The target is an antibiotic biosynthesis monooxygenase from an Anaerolineae bacterium, possibly one domain of it: MAYLFIRHTVKDYPAWKAAFDSFIEMRRASGEKWYQIFHPTDDPNSLFLLFRWDTLTNVRTFMSNPELKKVMGTAEFTEAPEVPFFLKKYAQGKLS

The starting design is a 63-residue minibinder: SAKIVIPDAGNLSEEQLEQLLDLIERAAEKDEPAEIEIEASGGEEADRVIRRIIQLTVERLES

The site is mostly β-sheet. The binder's second strand pairs with the target along Tyr35 to Thr41, while its second helix lies across target Tyr3, Phe5, Phe38, Phe48 and Leu50. None of these binders has been made or assayed, so structures and binding effects alike are predictions.

I54W enlarges binder Ile54, which rests against target Phe5, Phe38 and Leu50 from the second helix. The variant's predicted engagement with the target fades sharply. No reliable binding mode emerges, probably because the indole is too bulky to fit between helix and sheet.

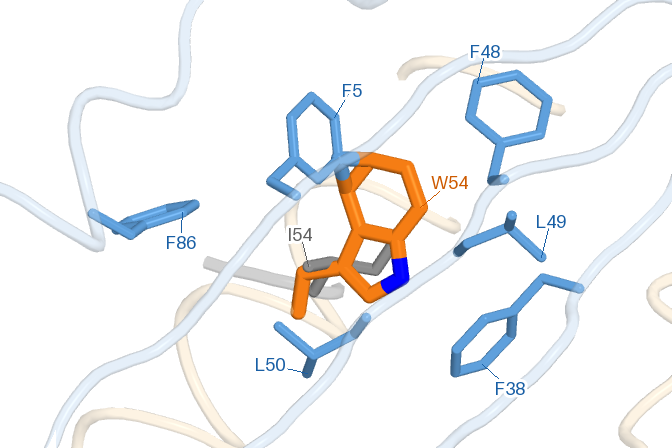
I54W near target Phe5, Phe38 and Leu50, with the old side chain gray, the new one orange and target residues blue. These views use one predicted model apiece and draw its polar contacts as dashes; only those that persist from model to model count as bonds in the text.

R51S shortens binder Arg51, which lies against target Phe5 and Phe48, close to the like charge of Arg7. Much of the predicted affinity is lost, and the complex becomes uncertain. Arginine's long chain presumably gives more by covering the aromatic rings than it costs in repulsion.

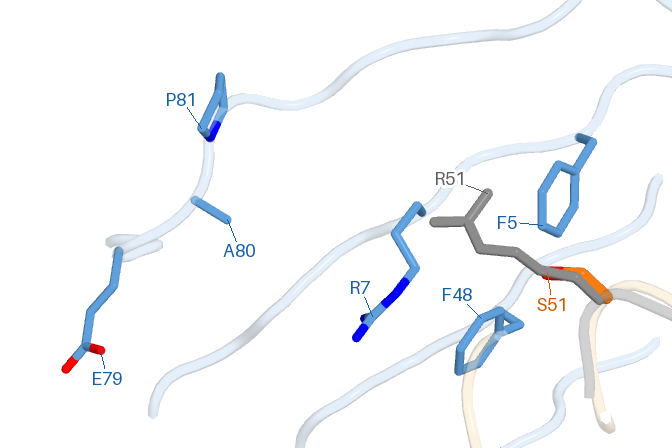
R51S beside target Phe5, Arg7 and Phe48.

Q55Y puts a ring on binder Gln55, which only grazes target Phe86. Binding is expected to be on par with the starting design. The tyrosine does settle against Phe86, while binder Glu35 trades target Tyr13 for a salt bridge to Lys17. With no net benefit, Gln55 stays.

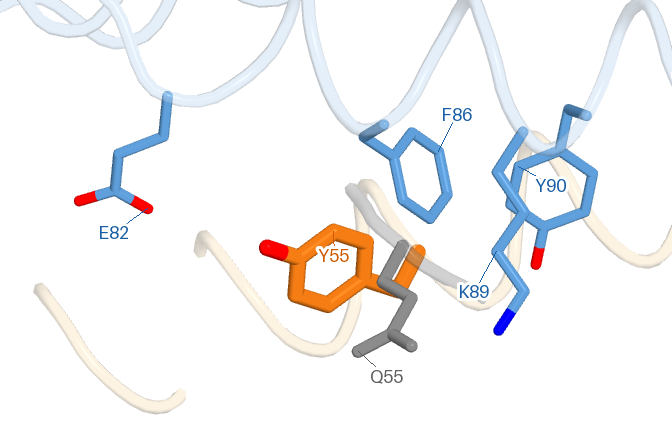
Q55Y with target Phe86 and Tyr90.

P33L replaces binder Pro33, a loop residue that leans on target Tyr35 just before the pairing strand. Modelled engagement falls steeply, leaving no dependable pose. Proline's rigidity may help line the strand up with the target.

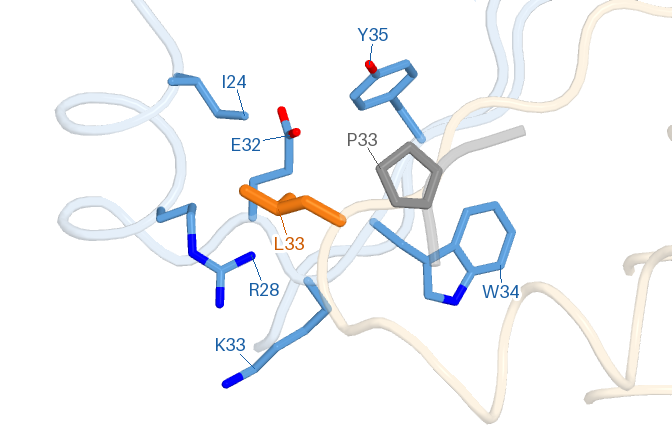
P33L laid onto the earlier design's pose, near target Trp34 and Tyr35.

G43K and E62M change opposite ends of the binder's second helix. Gly43 has no steady partner, while Glu62 hydrogen-bonds to target Tyr3 and touches both Tyr3 and Tyr90. Predicted affinity is gained, making this the best design so far. Met62 contacts target Tyr3 and Lys88, and Lys43 finds no lasting contact. Binder Ala34 loses its backbone bond to target Tyr35, and binder Ile36 leaves target Gln36. Methionine may suit the aromatic surface, or replacing glycine may steady the helix, but their effects cannot be separated.

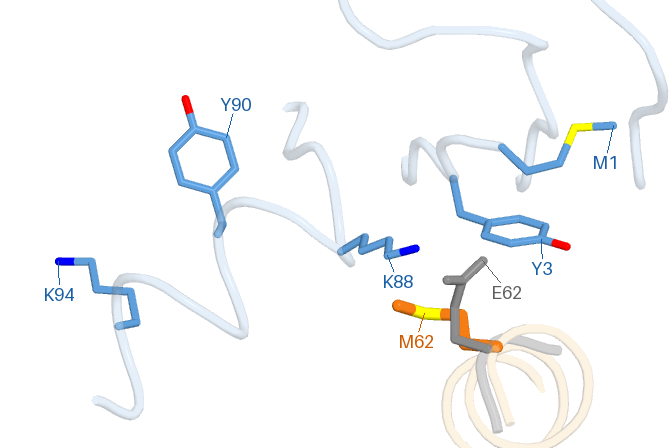
E62M among target Tyr3, Lys88 and Tyr90.

I38V trims binder Ile38, whose backbone pairs with target His39 and Thr41. The binder is predicted to be tighter, so valine is carried forward. The pairing persists, binder Val38 and Glu39 each add a backbone hydrogen bond to target Thr41, and binder Ile36 regains target Gln36. Valine keeps the β-branching that strands favor, and its smaller size may let the strand sit closer.

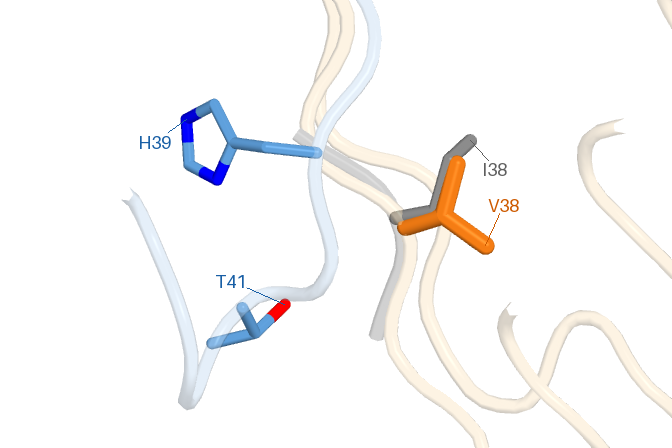
I38V next to target His39 and Thr41.

D47E lengthens binder Asp47, which forms a salt bridge with target Arg7 and touches Phe48. Computed affinity is neither gained nor lost, and aspartate stays. Glutamate keeps both contacts and reaches target Pro40 and Ser46, while binder Lys43 meets target Asp43. The cost of ordering a longer side chain may cancel these additions.

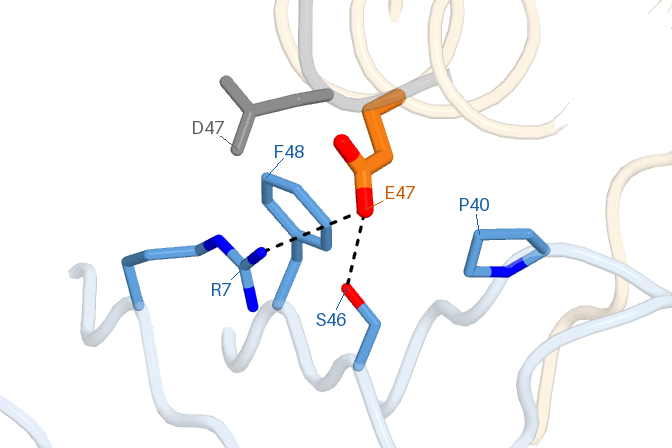
D47E with target Arg7, Pro40, Ser46 and Phe48.

I54V takes a carbon from binder Ile54, over target Phe5, Phe38 and Leu50. Predicted binding is about level with the best design so far, which keeps isoleucine. Valine reaches the same residues, though binder Ala28 loses a backbone hydrogen bond to target Trp34. Position 54 seems to tolerate slight shrinkage far better than tryptophan's bulk.

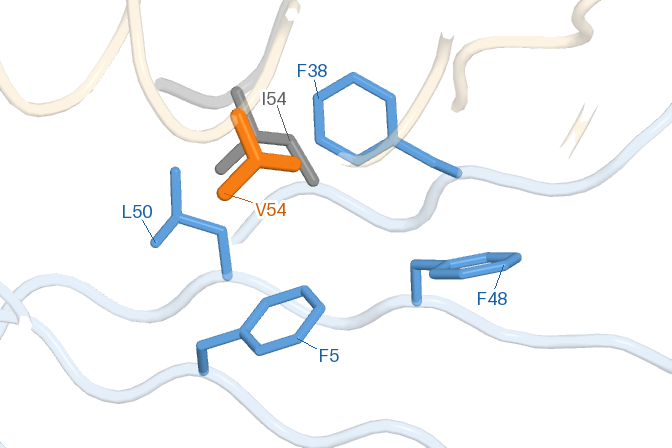
I54V against target Phe5, Phe38 and Leu50.

V38L and E59A alter binder Val38, paired with target His39 and Thr41, and binder Glu59, a helix residue without a steady target contact. Engagement is predicted to weaken greatly, and no convincing complex forms. Losing β-branching in the strand is a plausible cause, although E59A could also contribute.

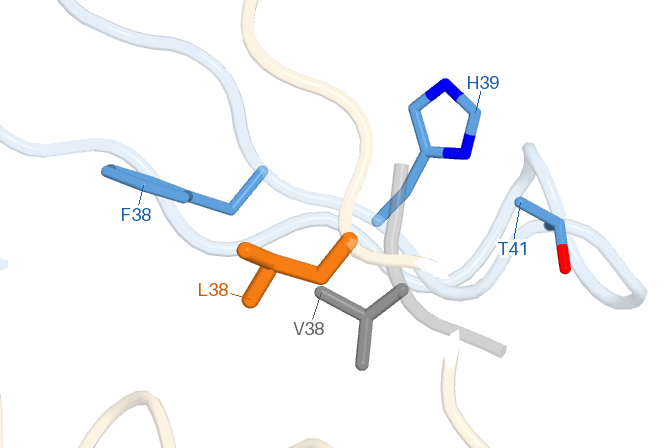
V38L near target Phe38, His39 and Thr41.

A34M extends binder Ala34, which begins the pairing strand and bonds to the backbone of target Ile37. Modelled affinity rises, and this becomes the best design so far. Met34 keeps that bond and restores the one to target Tyr35, while binder Ala28 loses its bond to target Trp34. Since the new contact is through the backbone, methionine may help by favoring a strand more than alanine does.

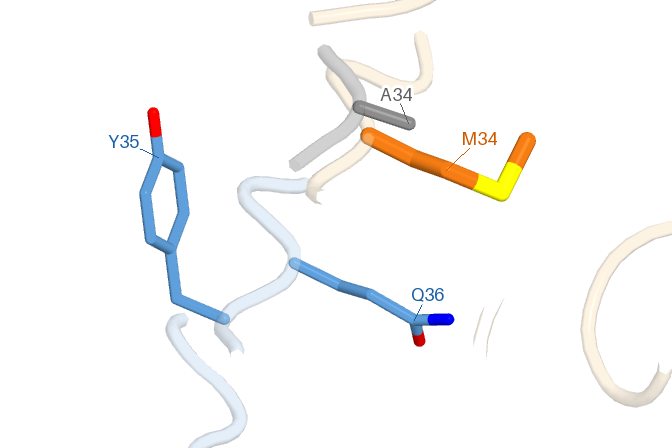
A34M beside target Tyr35 and Gln36.

I50M removes the branch from binder Ile50, a helix residue nestled among target Phe38, His39, Pro40 and Phe48. The binder is expected to be far looser. Methionine touches the same residues, and binder Ile54 even gains target Phe48, so the contacts don't explain the drop. Perhaps a flexible chain fills this space less well.

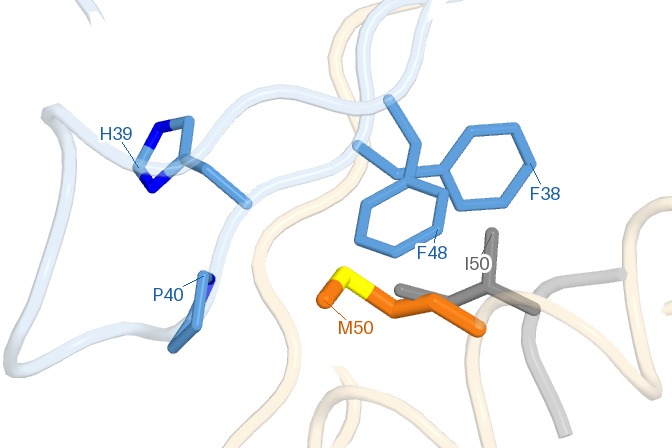
I50M among target Phe38, His39, Pro40 and Phe48.

S1Y and A28L enlarge the binder's terminal Ser1, which brushes target Tyr35, and its first-helix Ala28, which sits on target Trp34. Predicted engagement drops a long way. Tyr1 only skims target Lys17 and Tyr35, Leu28 contacts target Trp34 and Arg52, and binder Glu35 gains a hydrogen bond to target His39. Crowding at position 28 is possible, but neither substitution can be blamed alone.

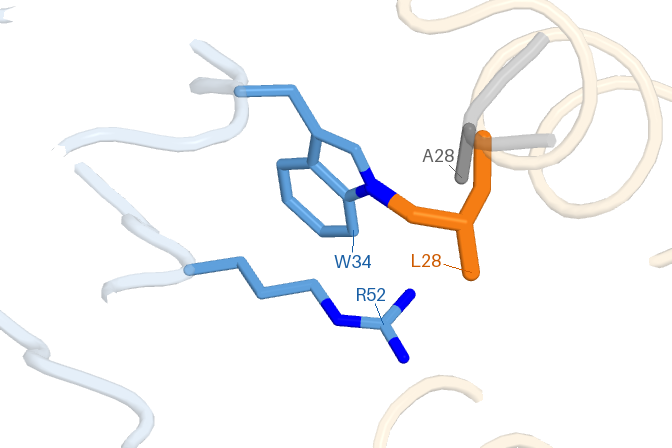
A28L with target Trp34 and Arg52.

L61I moves the branch point of binder Leu61, which spans target Tyr3 and Trp34 near the end of the second helix. Affinity is lost in the prediction. Isoleucine retains only Tyr3, suggesting that leucine's shape is what reaches the tryptophan.

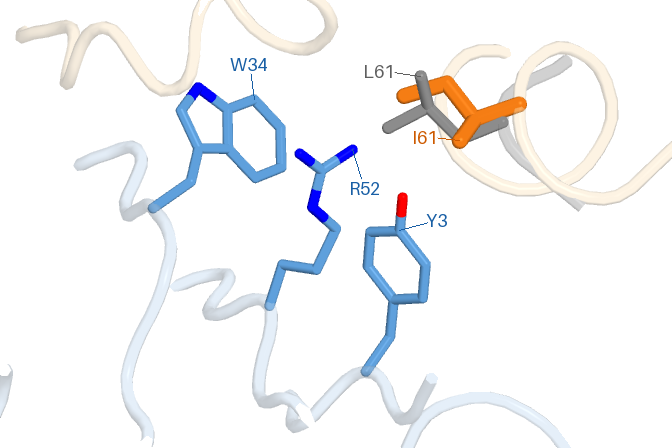
L61I near target Tyr3 and Trp34.

I24L makes the reverse swap at binder Ile24 in the first helix, which at this stage makes only glancing contact with target Gln36. Binding is predicted to tighten, and the substitution is kept. Leu24 makes a backbone hydrogen bond to target Gln36 and rests on Phe38, recovering contacts this position had at the start. Leucine's stronger helix preference may help seat it.

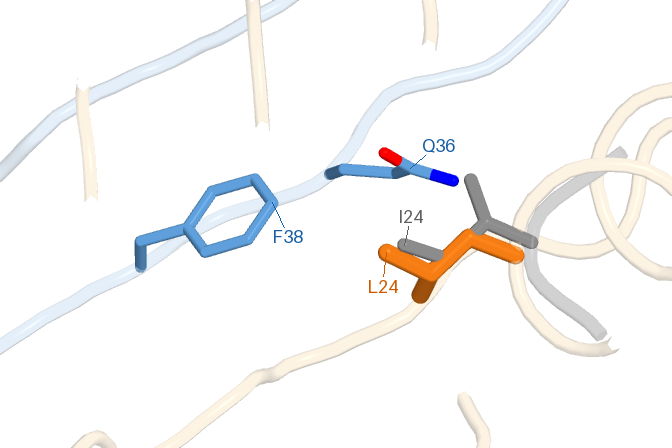
I24L beside target Gln36 and Phe38.

V38Q puts a polar side chain on binder Val38, opposite target His39 and Thr41. Computed engagement fades severely, with no trustworthy placement of the binder. Glutamine, like leucine, lacks a β-branch, which strengthens the inference that this strand position prefers one.

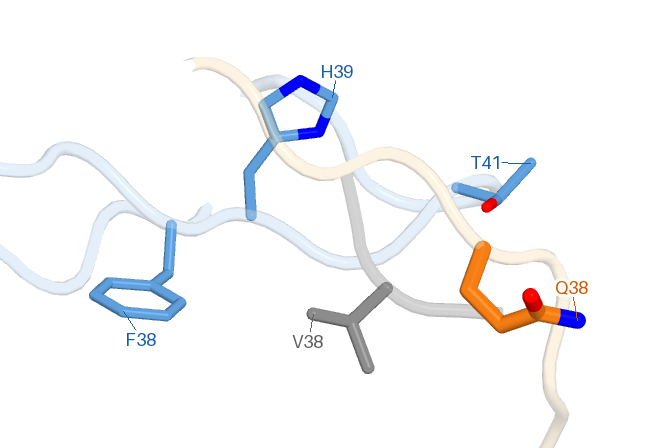
V38Q laid onto the earlier design's pose, with target Phe38, His39 and Thr41.

Q55N shortens binder Gln55, now in light contact with target Tyr90 and Ala91. Predicted affinity is essentially unchanged, so glutamine remains. Asparagine just brushes target Leu95. Together with the tyrosine variant, this suggests a peripheral position.

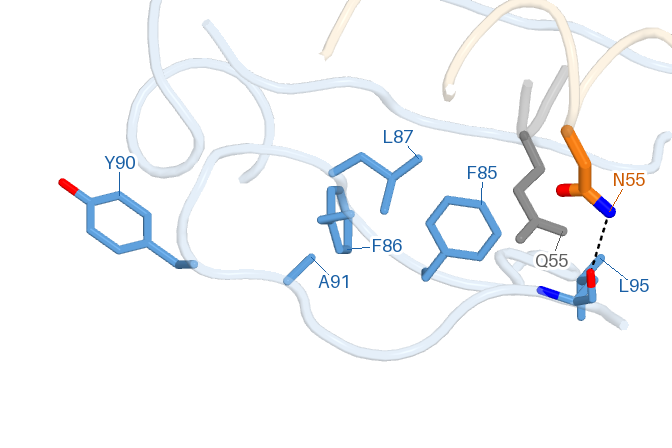
Q55N near target Tyr90, Ala91 and Leu95.

I50L exchanges binder Ile50 for its isomer, against target Phe38, His39, Pro40 and Phe48. The binder is modelled as looser than the best design so far. Leucine keeps those neighbors, but binder Glu37 and Glu39 lose their hydrogen bonds to target Thr41. As with methionine, hydrophobicity seems insufficient, and isoleucine's shape may help position the adjacent strand.

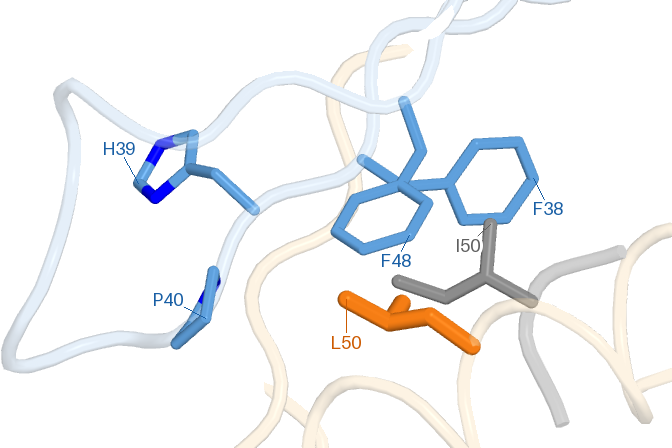
I50L against target Phe38, His39, Pro40 and Phe48.

The best design overall carries I24L, A34M, I38V, G43K and E62M, and is predicted to bind far better than the start, in a confidently modelled complex: SAKIVIPDAGNLSEEQLEQLLDLLERAAEKDEPMEIEVEASGKEEADRVIRRIIQLTVERLMS

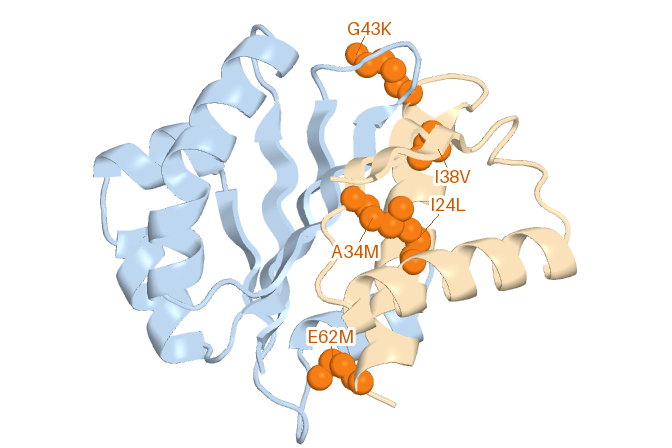
The whole final complex, with the target pale blue, the binder pale orange and side chains that differ from the start as orange spheres.

For this target, the predictions favor a binder strand, residues 34 to 39, hydrogen-bonded along target Tyr35 to Thr41. It does best with proline leading in at 33, methionine at 34 and a small β-branched valine at 38. Over the target's aromatic sheet, they favor closely fitted helix side chains on the binder: isoleucine at 50, the long arginine at 51, isoleucine or valine at 54, and leucine at 24 and 61. Binder Lys43 and Met62 are supported only as a pair, while position 47 accepts either acid and 55 is permissive.

The substitutions to avoid are those that remove Pro33, cut Arg51 down to serine, put tryptophan's bulk at 54, give up β-branching at 38, reshape Ile50 or Leu61, or enlarge positions 1 and 28 together. Extra contacts alone do not reliably improve predicted binding here, and side-chain shape and strand pairing appear to matter more.